The target is the phage transcriptional regulator AlpA from Bifidobacterium.

Target sequence: MSMPTVTPSSDLDAIAAQLDPLNSPQQVFNTTGIPTSTLAFWRSEGRGIPFVKMGRVVRYKKSDVLDFISRNTYTSTAEAKEGNQ

Starting nanobody, numbered sequentially along the chain: QVQLVESGGGLVQAGGSLRLSCAASGNISGNPTVGWYRQTPGSQRELVATIKSEWGGSAGNTNYVDSVKGRFTISGDNAKNTVYLQMSSLKPEDTAVYYCNLVQIVFRQLILESYWGQGTQVTVSS

Here is the predicted structure of the unmutated complex.
Amino acid sequence: MSMPTVTPSSDLDAIAAQLDPLNSPQQVFNTTGIPTSTLAFWRSEGRGIPFVKMGRVVRYKKSDVLDFISRNTYTSTAEAKEGNQ
Amino acid sequence: QVQLVESGGGLVQAGGSLRLSCAASGNISGNPTVGWYRQTPGSQRELVATIKSEWGGSAGNTNYVDSVKGRFTISGDNAKNTVYLQMSSLKPEDTAVYYCNLVQIVFRQLILESYWGQGTQVTVSS
Repeated sequence: MSMPTVTPSSDLDAIAAQLDPLNSPQQVFNTTGIPTSTLAFWRSEGRGIPFVKMGRVVRYKKSDVLDFISRNTYTSTAEAKEGNQ
Repeated sequence: QVQLVESGGGLVQAGGSLRLSCAASGNISGNPTVGWYRQTPGSQRELVATIKSEWGGSAGNTNYVDSVKGRFTISGDNAKNTVYLQMSSLKPEDTAVYYCNLVQIVFRQLILESYWGQGTQVTVSS
């Protein structure tokens, strides 16, 4: 059992409030801190946050951004450091 | 570690105003999202307002739940690591415990950190 942390849904509410239904790479950077160059590199490798192309522009669905955060971040430094202790 | 201390709650008559403060200390990243939430007994905690702030410079985007738009204003003072909720035109239904939340993602370490204050009571009498 992991150590108690703030529930993921509470953590995501404030972040979700800052996102639009469809978000530019800059909006994702502003919300997550993931550099737009990293987002682009992940897209070229077929990984990272799912995206849609609308002509020449790239957009990220709010749900996909939130899903990525919940699946790819640890909820505490102790969890990240501990590994499987 | 980040510590959050709320203040500014109290008893106020309907139509009145209060300003809540959330003072943050400790190791704050350059890209936090701060939110005010409120909770009445028997209910889930409800998001009220958020501000995305880049500590050290820029005011960020603000968002509000519909029931407080035009009455509440969230703002920040980066020099003091403090976020404010200016509440105006208060109604009895605004009565709740108000909590400050700070969420930050430390991208390089892929750590989501979330911190809560202890809450401050706001009571709006008719």

All structures and outcomes here are computed, so every statement about binding is a prediction from a modelled interface, not a measurement.

The first variant, T33I/I111R, is a better predicted binder than the starting design. In CDR1, the binder's T33 rests only against target A14, whereas isoleucine also reaches I15 and Q18. In CDR3, R111 gives up the isoleucine's packing on target S76 and A80, but binder residues 112 and 114 gain backbone hydrogen bonds to S76. Either swap could be responsible, and both go forward in what is now the current lead.

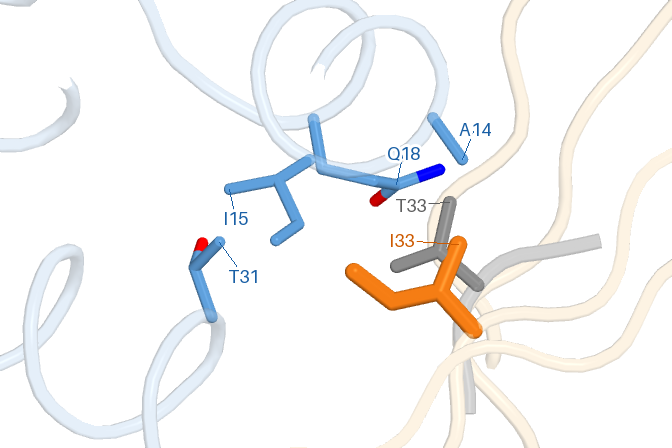
T33I beside target A14, I15, Q18 and T31, with the old side chain gray, the new one orange and the target's residues blue. The close-ups each come from a single predicted structure, whose polar contacts are dashed; only those that persist from model to model count as bonds in the text.

F107I/L112T is expected to be a weaker binder than the current lead. In CDR3, F107 lies against target I34, P35 and W42, while L112 touches target D11 and T75 and pairs its backbone with Y74 and S76. The variant cannot be placed reliably, so lost hydrophobic bulk is only a plausible explanation.

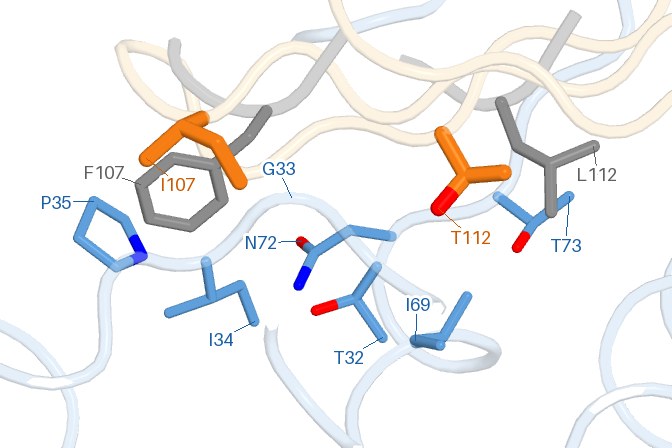
F107I and L112T, with target residues including I34, P35, I69 and T73.

K52R, in CDR2, is predicted to be helpful and is kept. The lysine sits against target Q18 and T31, and the arginine shifts to N30. That alone hardly explains the gain, although later models show R52 hydrogen bonding to Q18, suggesting that its long, polar side chain suits this patch.

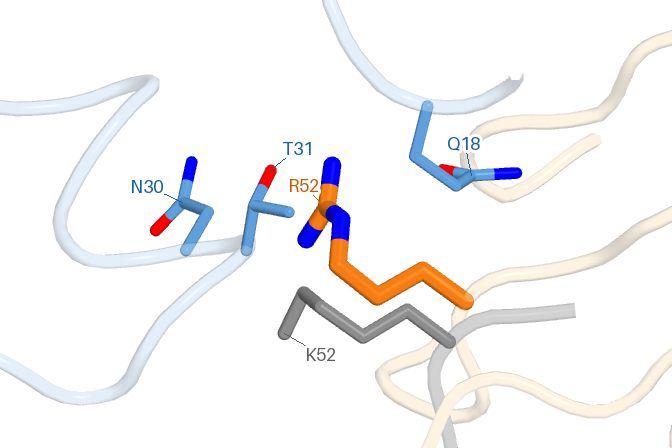
K52R near target Q18, N30 and T31.

The CDR3 swap S114N is predicted to be harmless, with no advantage over the current lead. Asparagine keeps the serine's hydrogen bond to target D11 and lies along S76 to A78, while the framework's Y37 and L47 lose their hold on target S10 and D13. Serine stays.

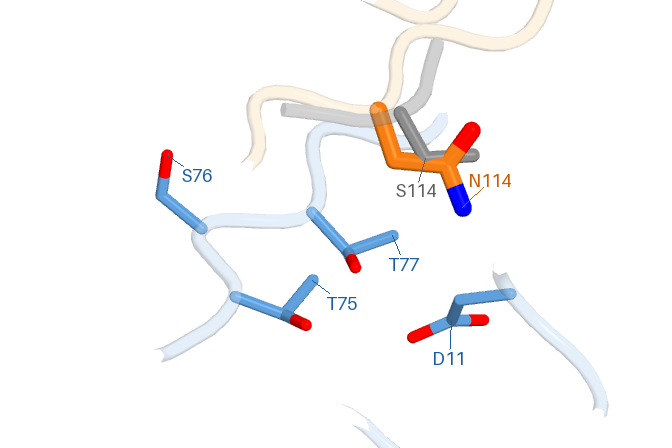
S114N with target D11, T75, S76 and T77.

N31I/I105L gives a poorer predicted binder. In CDR1, N31 only grazes target N30 in the current lead, and isoleucine settles against F29. In CDR3, leucine at 105 keeps target T32 but trades I15 and I69 for T73. The cost cannot be assigned to either swap, and the pair is dropped.

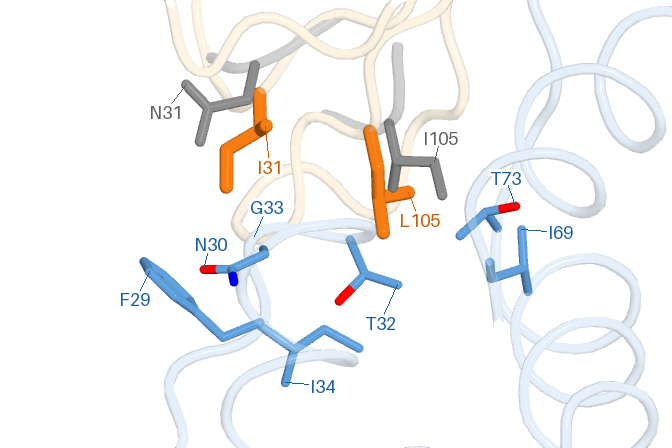
N31I and I105L, with target residues including F29, N30, T32, I69 and T73.

Next, N101I/I105L/L110M/E113D, all in CDR3, is expected to be a stronger binder. L110 offers only a backbone hydrogen bond to target Y74; methionine keeps it and extends over F68, N72 and T73, as a long, flexible, nonpolar side chain can. L105 now meets target T32, I34 and T73, and I101 reaches target S10 where asparagine made little contact. Position 113 stays marginal, and the binder's S114 loses its bond to target D11. Broader packing may explain the gain, but no swap is isolated. All four enter the current lead.

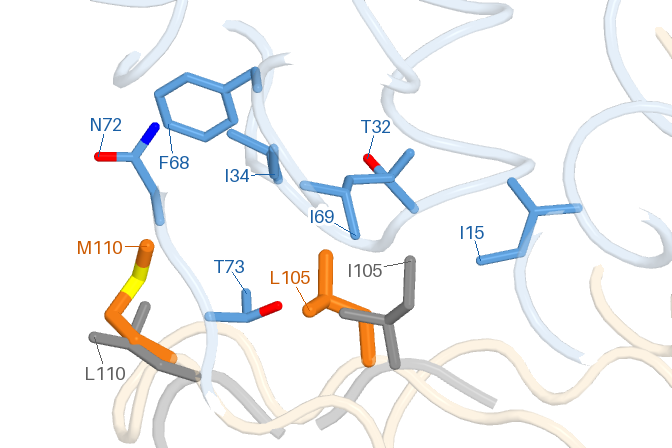
I105L and L110M, with target residues including T32, I34, F68, N72 and T73.

With I33L/F107I, the nanobody becomes a much poorer predicted binder. The swaps alter both the isoleucine that fits against target A14, I15 and Q18 and the ring that covers target I34, P35, T38 and W42. No dependable binding arrangement emerges. F107I is common to this variant and the earlier one that could not be placed, which casts suspicion on it without clearing I33L.

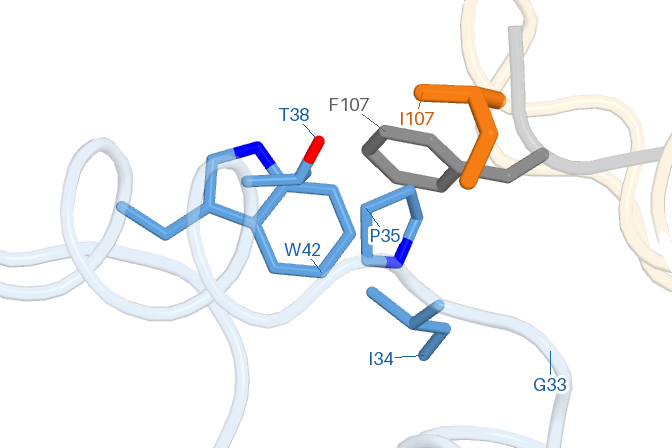
F107I with target G33, I34, P35, T38 and W42.

N31I/E54M is predicted to be neutral and is not adopted. The binder's N31 now hydrogen bonds to the backbone of target F29 and N30, and isoleucine replaces those bonds with packing on the same residues and G33, perhaps an even trade. In CDR2, E54 just brushes target N30, and methionine finds no lasting partner.

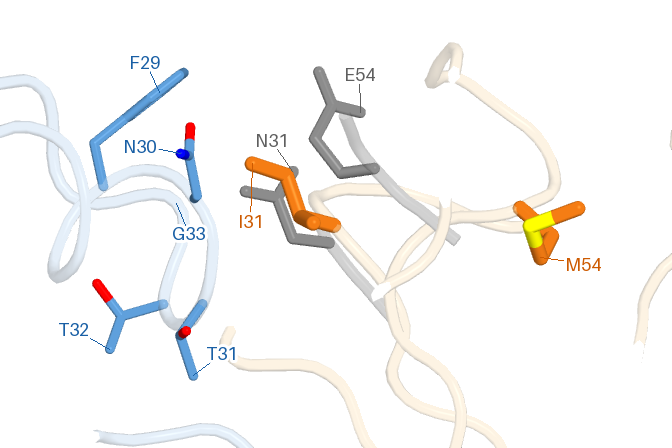
N31I and E54M near target F29, N30, T31, T32 and G33.

T50V/R111V is expected to be a far weaker binder. In CDR2, T50 sits against target A14 and A17 and hydrogen bonds to Q18. Valine has nearly the same shape and keeps the packing, but has no hydroxyl to make that bond. V111 also loosens the arginine's contact with target Y74 and S76, so either loss could matter.

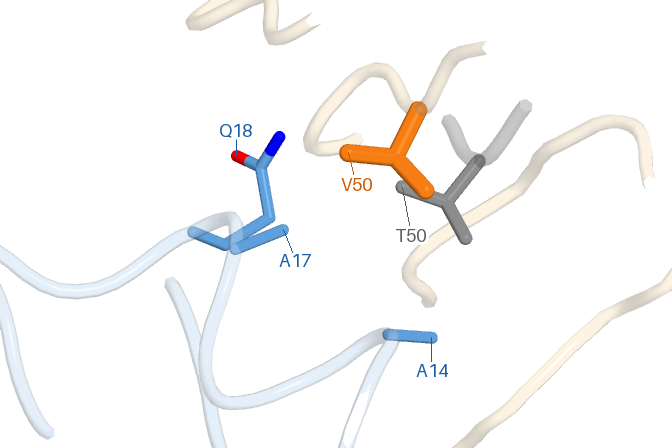
T50V with target A14, A17 and Q18.

R52P is predicted to be harmful. The binder's arginine hydrogen bonds to target Q18 and T31 and leans on N30, whereas proline merely touches Q18. Losing both reach and hydrogen bond donors is the likely cost, and proline may also constrain CDR2.

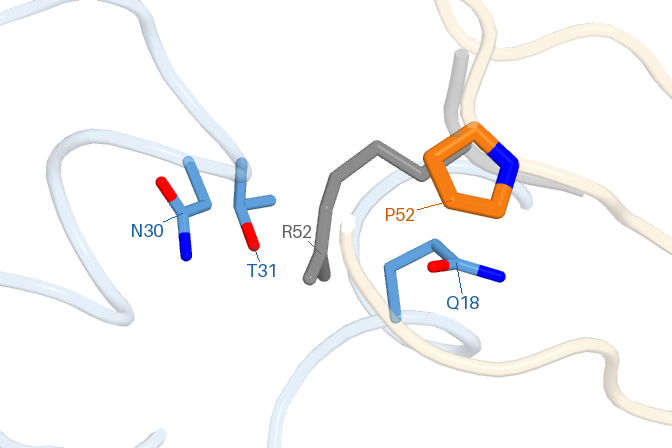
R52P near target Q18, N30 and T31.

F107N on its own makes a much poorer predicted binder. Asparagine hydrogen bonds to the backbone of target G33 but leaves I34, P35, T38 and W42 uncovered. A small polar group evidently cannot replace a ring on this largely nonpolar surface, which also fits both F107I variants.

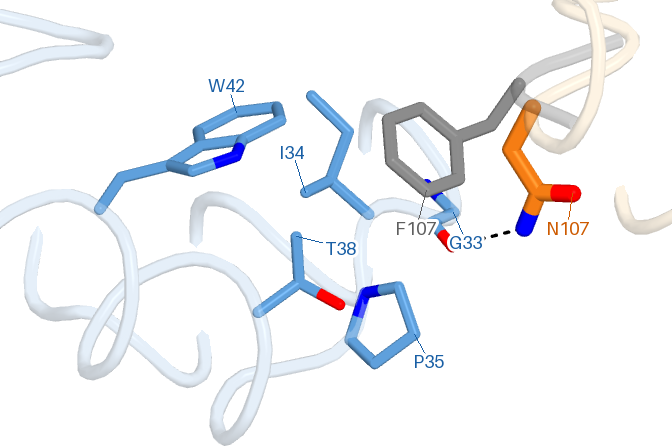
F107N with target G33, I34, P35, T38 and W42.

L105K is predicted to be very harmful. The binder's leucine nestles among target T32, I34 and T73, and with lysine the complex has no trustworthy model. Burying a charge in a site that has accommodated isoleucine and leucine is probably too costly.

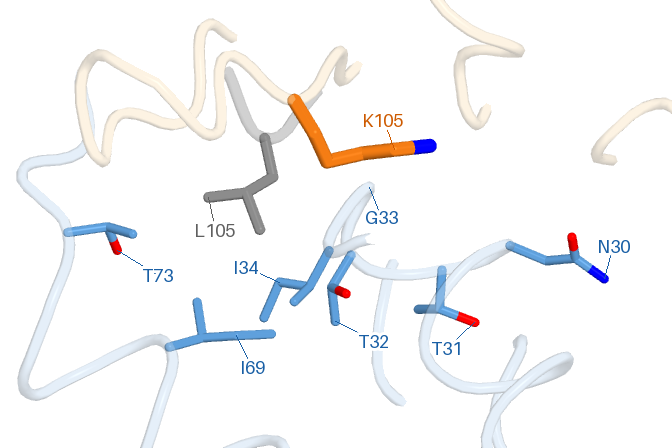
L105K, with target residues including T32, I34, I69 and T73.

Shortening the binder's threonine with T50A yields what is expected to be a far weaker binder. Alanine loses the packing on target A14 and A17 and the hydrogen bond to Q18. The binder's R52 also lets go of its bond to Q18, and N31 of its bond to target N30, so T50 may help position the surrounding loops.

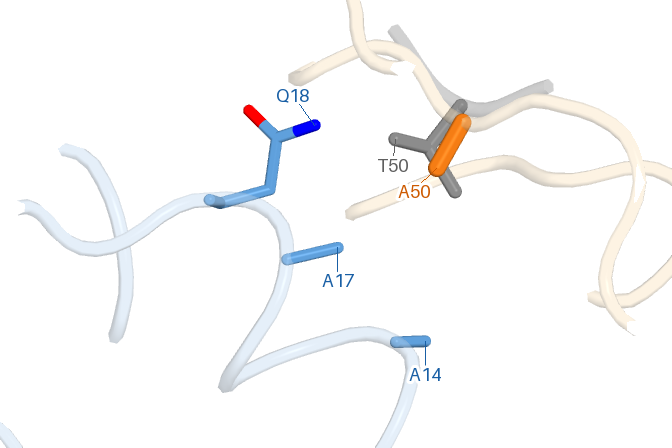
T50A with target A14, A17 and Q18.

E54M/Q104R is a better predicted binder and becomes the current lead. Neither M54 in CDR2 nor R104 in CDR3 touches the target consistently, and the residues they replace did little there either. Elsewhere, the binder's N31 gains contact with target G33 and S114 regains its bond to D11, while I101 slips off S10. The contacts give no direct explanation; loop shape or the more positive charge might contribute.

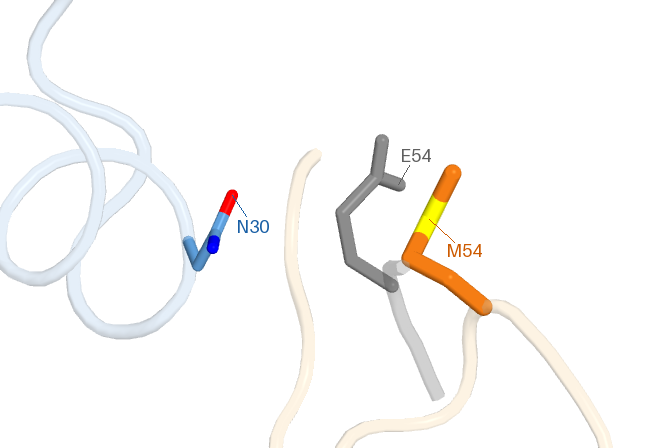
E54M with target N30.

N31I/S53L/D113E/S114N is expected to be a much weaker binder. I31 gives up the backbone hydrogen bonds to target F29 and N30, and N114 keeps the bond to target D11 but loses the one to T77. Positions 53 and 113 have little or no contact before or after, while the binder's R111 and L112 lose packing on target Y74 and T75. Since N31I and S114N have each appeared in neutral variants, the drop may come from the combination or from the other swaps.

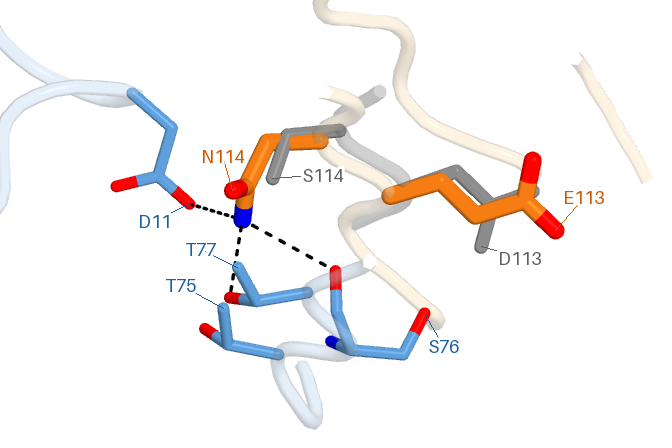
D113E and S114N near target D11, T75, S76 and T77.

T50I is predicted to be strongly harmful. Isoleucine still touches target A14, A17 and Q18 but cannot hydrogen bond to Q18, and the binder's N31 and L47 lose packing on target G33 and D13. Valine, alanine and isoleucine differ in size yet all lack the hydroxyl, which points to that group as the important feature.

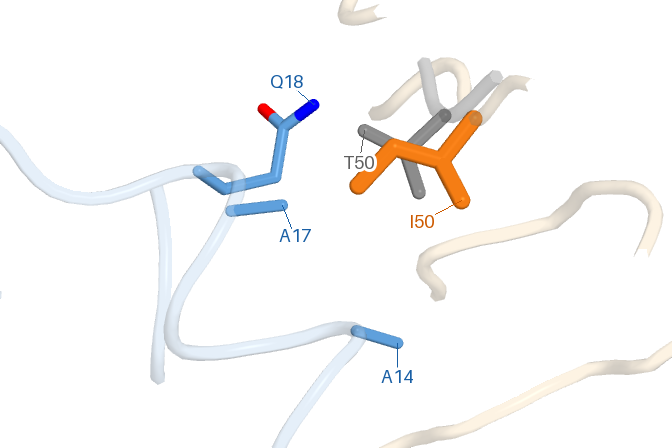
T50I with target A14, A17 and Q18.

I101N/S114N is predicted to be harmless but no improvement, and the current lead stands. The binder's I101 only skims target D11, and asparagine there makes no persistent contact. N114 again preserves the bond to target D11 and the backbone pairing with S76 and A78, while the framework's Y37 loses target S10.

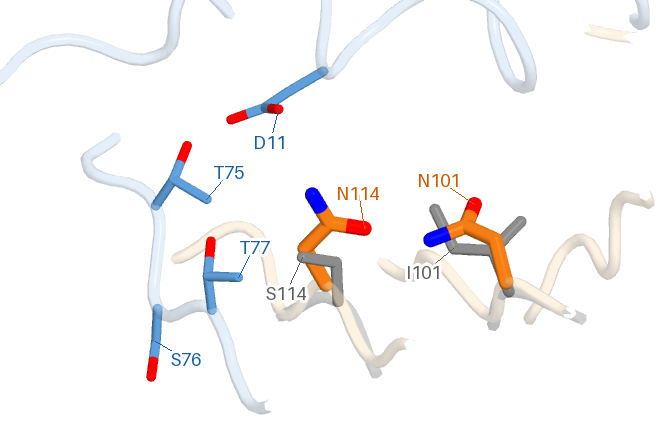
I101N and S114N near target D11, T75, S76 and T77.

The best design overall carries T33I/K52R/E54M/N101I/Q104R/I105L/L110M/I111R/E113D. It is a far better predicted binder than the starting nanobody, though its modelled interface is only moderately confident.

Final sequence: QVQLVESGGGLVQAGGSLRLSCAASGNISGNPIVGWYRQTPGSQRELVATIRSMWGGSAGNTNYVDSVKGRFTISGDNAKNTVYLQMSSLKPEDTAVYYCILVRLVFRQMRLDSYWGQGTQVTVSS

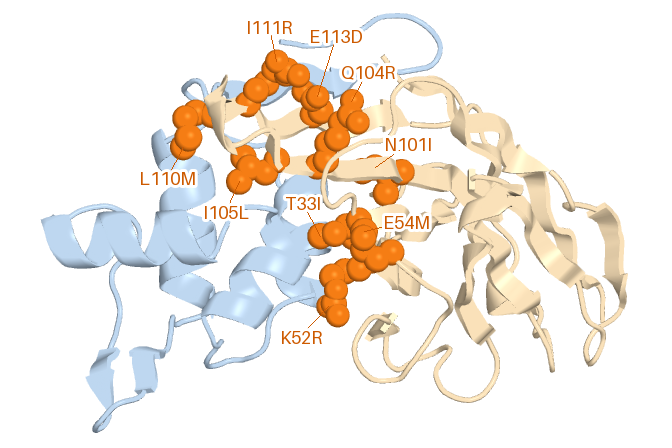
The whole final complex, with the target pale blue, the binder pale orange and side chains that differ from the start as orange spheres.

Against this target, the predictions favor a binder that combines nonpolar packing with well-placed hydrogen bonds. At the target helix bearing A14, A17 and Q18, they favor threonine at binder position 50 and a long hydrogen bond donor, arginine, at 52, with I33 packing alongside. On the target surface from T32 to T38, they favor an aliphatic side chain at binder position 105 and phenylalanine at 107. Binder residues 110 to 116 pair backbone to backbone with the target strand from Y74 to A78, with M110 covering target F68, N72 and T73, and a small polar residue at 114, serine or asparagine, reaching target D11. The support for I33 and M110 comes only from combined swaps. The changes to avoid, on these predictions, are removing the hydroxyl at 50, placing proline at 52, putting a charge at 105 and replacing the ring at 107 with a smaller side chain.